# Side-chain swaps at a nanobody interface with an IS4-like transposase domain

The target was a transposase IS4-like domain-containing protein from an unclassified Sporosarcina, possibly a single domain of it: MQFLLRVRKTFRVETIRAYKPTHPYVKRNNLVSILTRKEICQYIEFVDEEGTTFHLLTNRLDLSETKILETYKNRWYIELFFKWIKQHLRVNHLFSHSPKGIWNQMFITLITFALI

The starting binder was a 121-residue nanobody (VHH): QVQLVESGGGLVQAGGSLRLSCAASGFIFSESVMAWYRQAPGKEREWVAAIDVGDGDARYADSVKGRFTISRDNAKNTVYLQMNSLKPEDTAVYYCNVLQRYDNRPILMYWGQGTQVTVSA

Residues are numbered sequentially along each chain, not by an antibody scheme. All structures and binding effects were computed rather than measured.

The site spanned the target's strand residues Glu14 to Arg17, Leu31, Ser33 and Gln42, together with nearby loops and the segment from Leu61 to Glu65. The binder's CDR1 and CDR2 lay against target Glu14 to Arg17, and its framework residues Glu46 and Trp47 met the region around Lys38. CDR3 reached target Tyr19, Thr22, Leu31, Ile40 and Leu61 to Glu65. Each variant was built on, and compared with, the best design so far, called the template.

## CDR3 and the target's Leu61 loop

Versus the starting template, L99F was predicted to bind better. In CDR3, the binder's Leu99 had packed against target Leu31 and Ile40. Phe99 kept both and also reached Leu61, suggesting that the larger ring covered this hydrophobic patch more fully. The swap was carried forward.

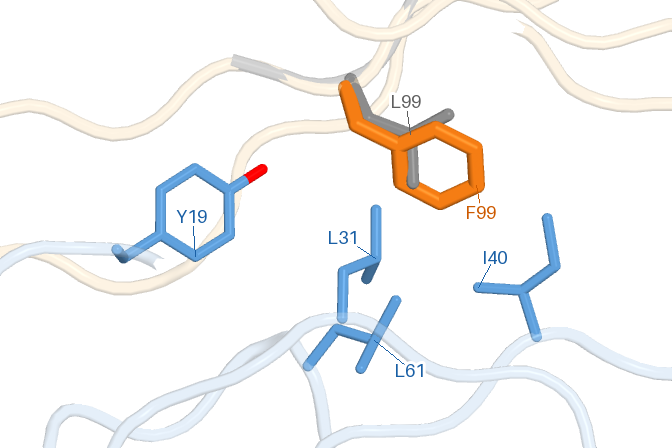
L99F with target Tyr19, Leu31, Ile40 and Leu61; in the close-ups, the old side chain is gray, the new one orange and target residues blue. Dashes in these pictures mark polar contacts in a single prediction; the text goes by what most predictions agree on, which may be fewer bonds.

For P106A, the predicted outcome was a gain of affinity. Pro106 of CDR3 had rested on target Asp62, Leu63 and Ser64, whereas alanine touched only Asp62 and Leu63. Binder Arg101 also lost its hydrogen bond to target Thr22. These losses did not explain the gain, although removing proline's backbone constraint may have let the loop settle more comfortably. Ala106 joined the template.

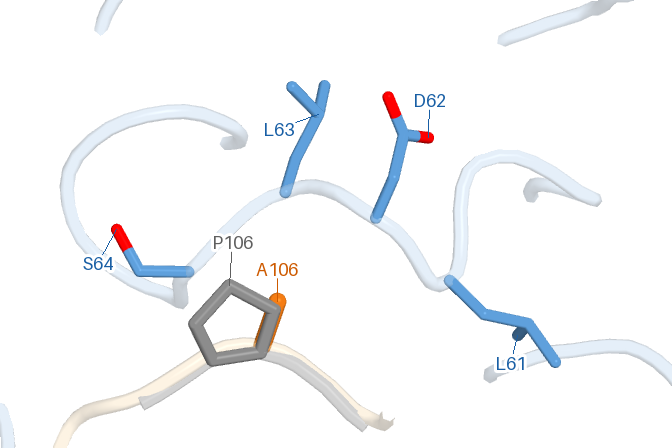
P106A beside target Leu61, Asp62, Leu63 and Ser64.

## The strand face and adjoining hydrophobic patch

D52Y was a probable impairment of binding, and a large one. Asp52 in CDR2 had formed a salt bridge with target Arg17, and with tyrosine there the binder could not be placed reliably. Losing the negative charge, adding a bulky ring, or both may have disrupted the fit around the arginine. Asp52 was retained.

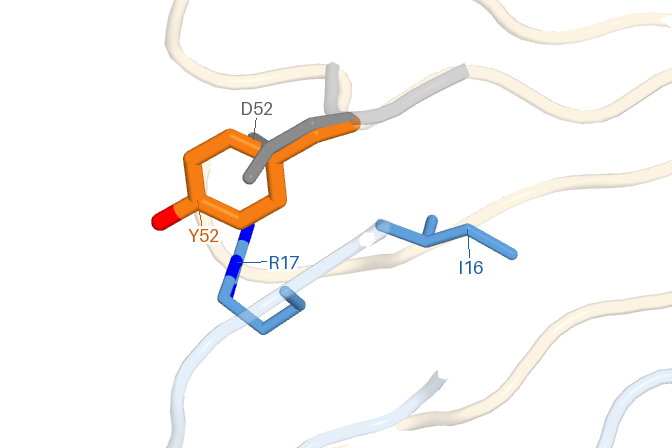
D52Y, overlaid on the earlier design's pose, with target Ile16 and Arg17.

F99P was expected to weaken binding severely. The binder's Phe99 had bridged target Leu31, Ile40 and Leu61, but the proline variant yielded no trustworthy binding mode. Proline has little reach and lacks a backbone NH, so it may have both vacated the patch and distorted the base of CDR3. The template was unchanged.

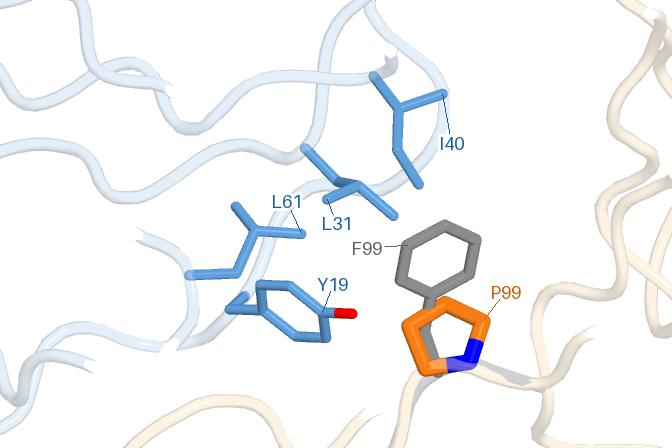
F99P with target Tyr19, Leu31, Ile40 and Leu61.

Relative to the template, R59H bound better in the prediction. Arg59 in CDR2 had packed on target Glu14 and Ile16 and hydrogen-bonded to the backbone of Thr15. Its initial salt bridge with Glu14 was already absent from this template. Histidine preserved the packing and exchanged the Thr15 bond for one to Glu14. A compact, less flexible polar ring may have suited this part of the strand, and His59 was adopted.

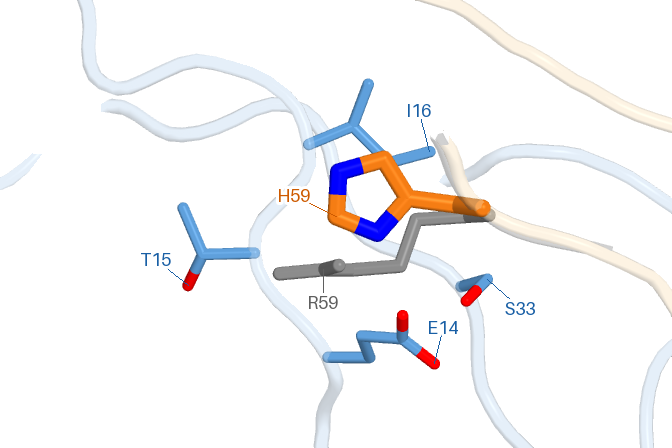
R59H with target Glu14, Thr15, Ile16 and Ser33.

For V33D with M109F, the computed outcome was a large loss of affinity. Val33 in CDR1 had packed against target Arg17 and Leu31, and Met109 in CDR3 against Leu61. The model could not settle on a placement for the variant. A carboxylate beside Leu31 could have been costly to bury, and a rigid ring could have fitted poorly against Leu61, but the effects could not be separated. Neither swap was kept.

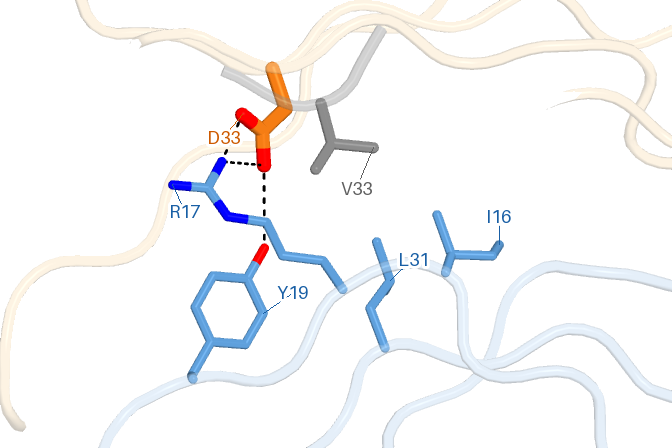
V33D, from the V33D/M109F variant, with target Ile16, Arg17, Tyr19 and Leu31.

## Along the CDR3 loop

L108I was probably neutral for binding. Neither leucine nor isoleucine at this CDR3 position made a persistent contact with the target, so a change in branching had little to act on. The template kept Leu108.

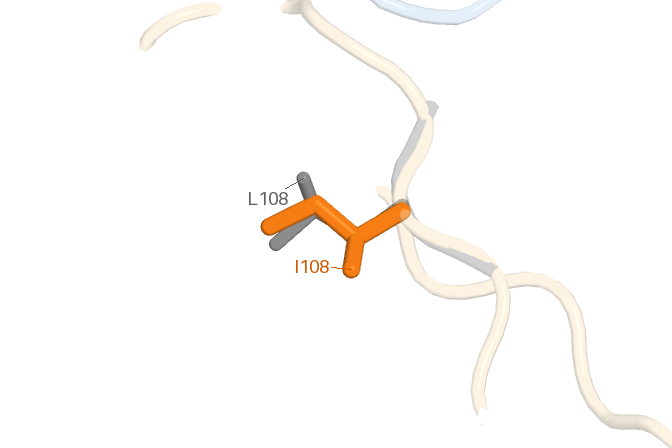
L108I, with no target residue near enough to be drawn.

R105K was expected to leave binding essentially unchanged. Both arginine and lysine only grazed target Ser64. The swap preserved a long, positively charged side chain at the margin of the interface and was not carried forward.

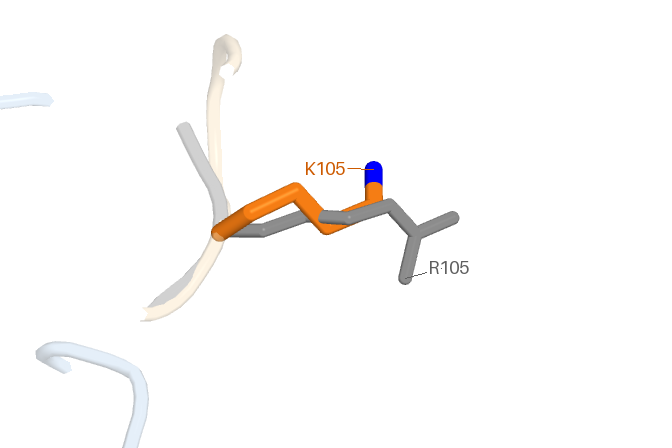
R105K, with no target residue within drawing range.

Compared with the template, R101K was modelled as binding about equally well. The binder's Arg101 had packed on target Tyr19, hydrogen-bonded to the Lys20 backbone and formed a salt bridge with Glu65. Lysine retained only the Tyr19 packing. The polar interactions may therefore have added little net benefit, as can happen when water competes for the same groups. Arg101 stayed in place.

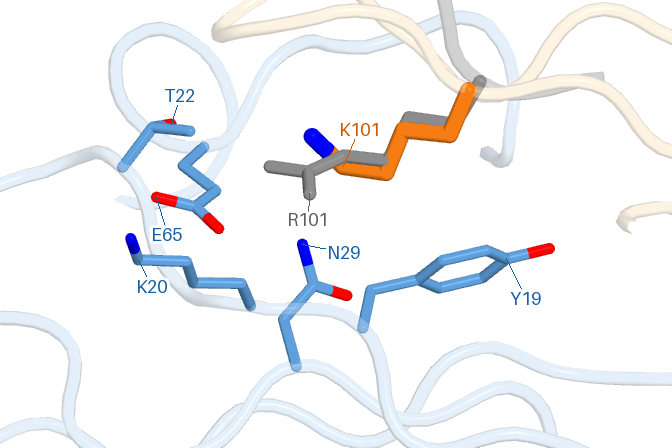
R101K with target Tyr19, Lys20, Thr22, Asn29 and Glu65.

For M109Y, the prediction was a loss of affinity. Met109 had packed on target Leu61, and tyrosine reached both Leu61 and Asp62, but contacts shifted elsewhere. Binder Phe99 lost target Ile40 while gaining Tyr19 and Gln42, and binder Ala50 lost Ile16. Target Asp62 also exchanged binder Ala106 for Ile107 as a packing partner. The rigid ring may have displaced the binder where flexible methionine could adapt, and the swap was discarded.

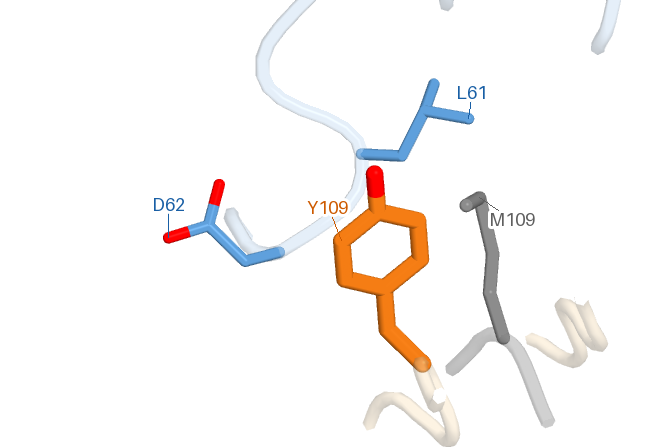
M109Y beside target Leu61 and Asp62.

## CDR3 packing and the CDR1 edge

F99Y with I107S probably impaired binding, by a wide margin. Like phenylalanine, the binder's Tyr99 packed on target Leu31, Ile40 and Leu61. Ser107 preserved the backbone hydrogen bond to Leu61 but lost the packing that isoleucine had made with Tyr19, Gln42 and Leu61. Binder Arg101 also lost its bond to the target Lys20 backbone, while Val33 gained contact with Ile16. The missing nonpolar bulk at position 107 was a plausible cause, though this pair could not establish it. The template was retained.

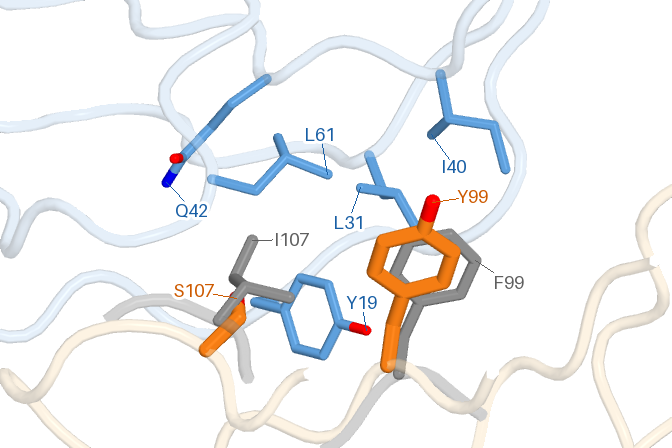
F99Y and I107S with target Tyr19, Leu31, Ile40, Gln42 and Leu61.

S32N with F99Y was expected to make little difference to binding. Ser32 in CDR1 had made a backbone hydrogen bond to target Arg17, which asparagine merely brushed. Tyr99 again preserved the packing of phenylalanine. Binder Val33 gained contact with target Ile16, and framework Tyr37 gained a hydrogen bond to the Ile40 backbone. Tyrosine thus appeared tolerable at position 99, pointing to I107S as the likelier liability in the preceding variant. Neither swap was adopted.

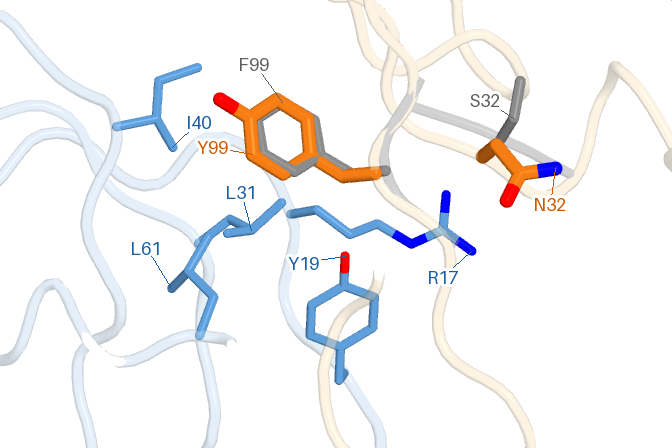
S32N and F99Y with target Arg17, Tyr19, Leu31, Ile40 and Leu61.

## The CDR3 tip and its supporting contacts

Versus the template, R105G with L108I was predicted to bind better. Arg105 had only skimmed target Ser64, whereas Gly105 lay loosely near Thr22, Asn29, Gln42, Leu63 and Glu65. Ile108 now packed on target Asp62, and binder Ala106 lost its packing on Asp62 and Leu63. Binder Asn104 exchanged its packing on target Thr22 for a backbone hydrogen bond, packed against Ser64 and formed a main-chain hydrogen bond with Glu65.

Because L108I alone had been neutral, the glycine was the likelier driver, perhaps by allowing a turn that presented the loop's backbone to the target. R105G was not tested alone, however, and the swaps may have cooperated. Both entered the template.

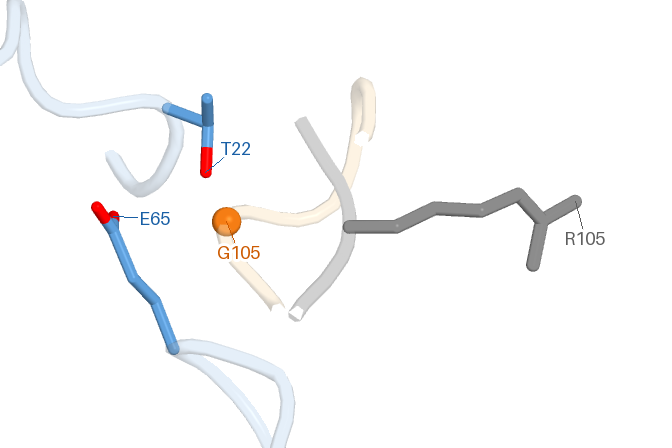
R105G, from the R105G/L108I variant, with target Thr22 and Glu65.

For D103L, the predicted outcome was no appreciable change in affinity. Aspartate and leucine at this CDR3 position each made only a glancing contact with target Thr22. Tolerance of such different side chains suggested that the position lay largely outside the interface. Asp103 remained.

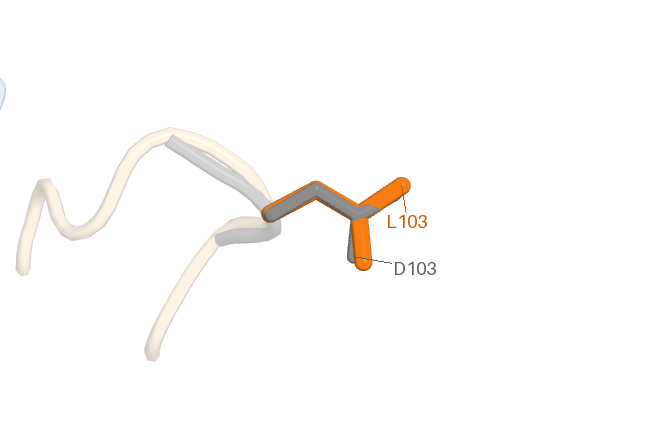
D103L, with no target residue close enough to appear.

V33I with A106P was a probable impairment of binding. The binder's Ile33 added target Ile16 to the Arg17 and Leu31 contacts of valine. Pro106 packed on target Asp62, Leu63 and Ser64, which alanine had only lightly approached. In exchange, binder Ser32 lost its backbone bond to Arg17, Asp52 lost its packing on Arg17, and Asn104 lost its packing on Ser64. The result agreed with the earlier preference for alanine at position 106, but crowding by Ile33 could also have contributed. Both swaps were dropped.

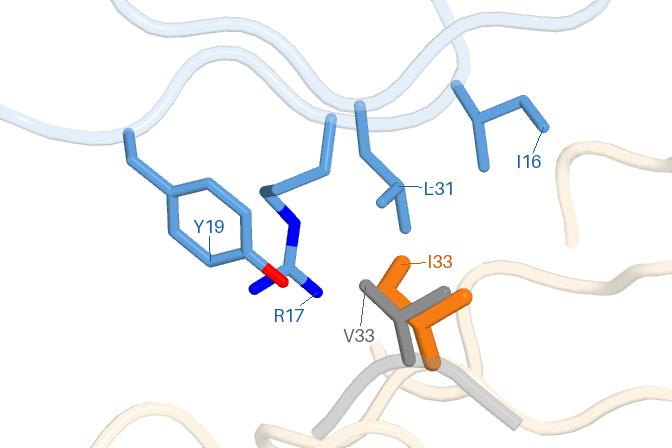
V33I, from the V33I/A106P variant, with target Ile16, Arg17, Tyr19 and Leu31.

I107V was expected to leave binding about the same. Like isoleucine, valine packed on target Tyr19 and Leu61 and made main-chain hydrogen bonds with Leu61 and Asp62. Binder Ala106 regained packing on target Asp62, while Asn104 lost its backbone bond to Thr22. A slightly smaller branched, nonpolar side chain appeared sufficient, and the template kept Ile107.

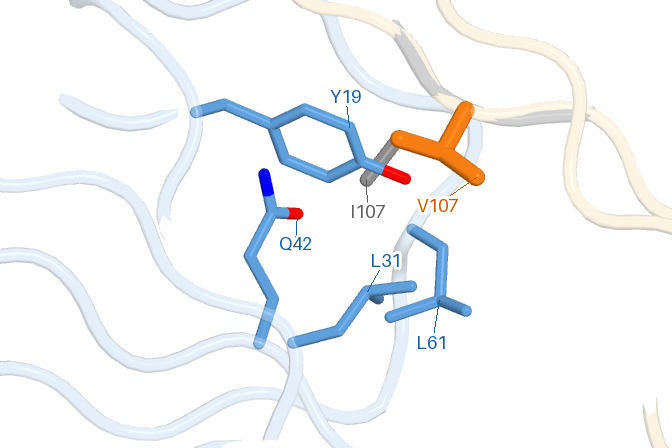
I107V with target Tyr19, Leu31, Gln42 and Leu61.

## The overall interface

The best design carried R59H, L99F, R105G, P106A and L108I. It was predicted to bind far better than the starting nanobody, and its interface was modelled with confidence.

Its sequence was: QVQLVESGGGLVQAGGSLRLSCAASGFIFSESVMAWYRQAPGKEREWVAAIDVGDGDAHYADSVKGRFTISRDNAKNTVYLQMNSLKPEDTAVYYCNVFQRYDNGAIIMYWGQGTQVTVSA

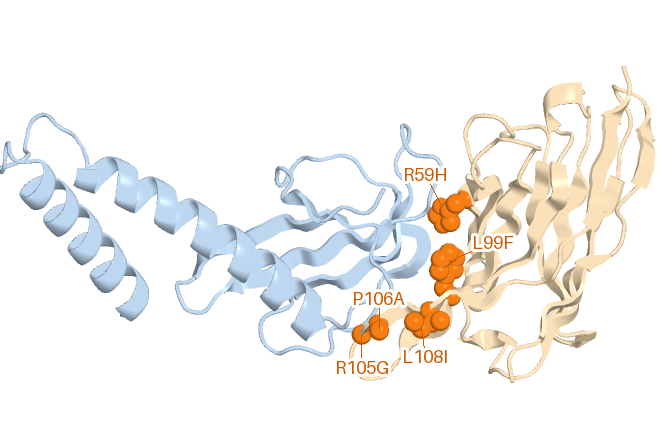
The final complex, with the target pale blue, the binder pale orange and side chains that differ from the start shown as orange spheres.

The predictions favored hydrophobic coverage of target Leu31, Ile40, Leu61 and Tyr19. On the binder, this meant an aromatic ring at position 99, a branched nonpolar residue at 107 and flexible methionine at 109. Glycine at 105, paired with Ile108, and alanine at 106 suited a loop that bonded through its backbone to target Leu61, Asp62 and Glu65. Position 103 was permissive, and 101 accepted either arginine or lysine.

Along the strand, the predictions favored aspartate at binder position 52 opposite target Arg17, histidine at 59 beside Glu14, and keeping valine at 33. Binder Glu46 and Trp47 held the region around target Lys38 in both the starting and final designs but were never varied.

The predictions argued against proline at binder position 99 or 106 and tyrosine at 52 or 109. Serine at 107, aspartate or isoleucine at 33 and phenylalanine at 109 were also suspect, although each appeared only alongside another swap.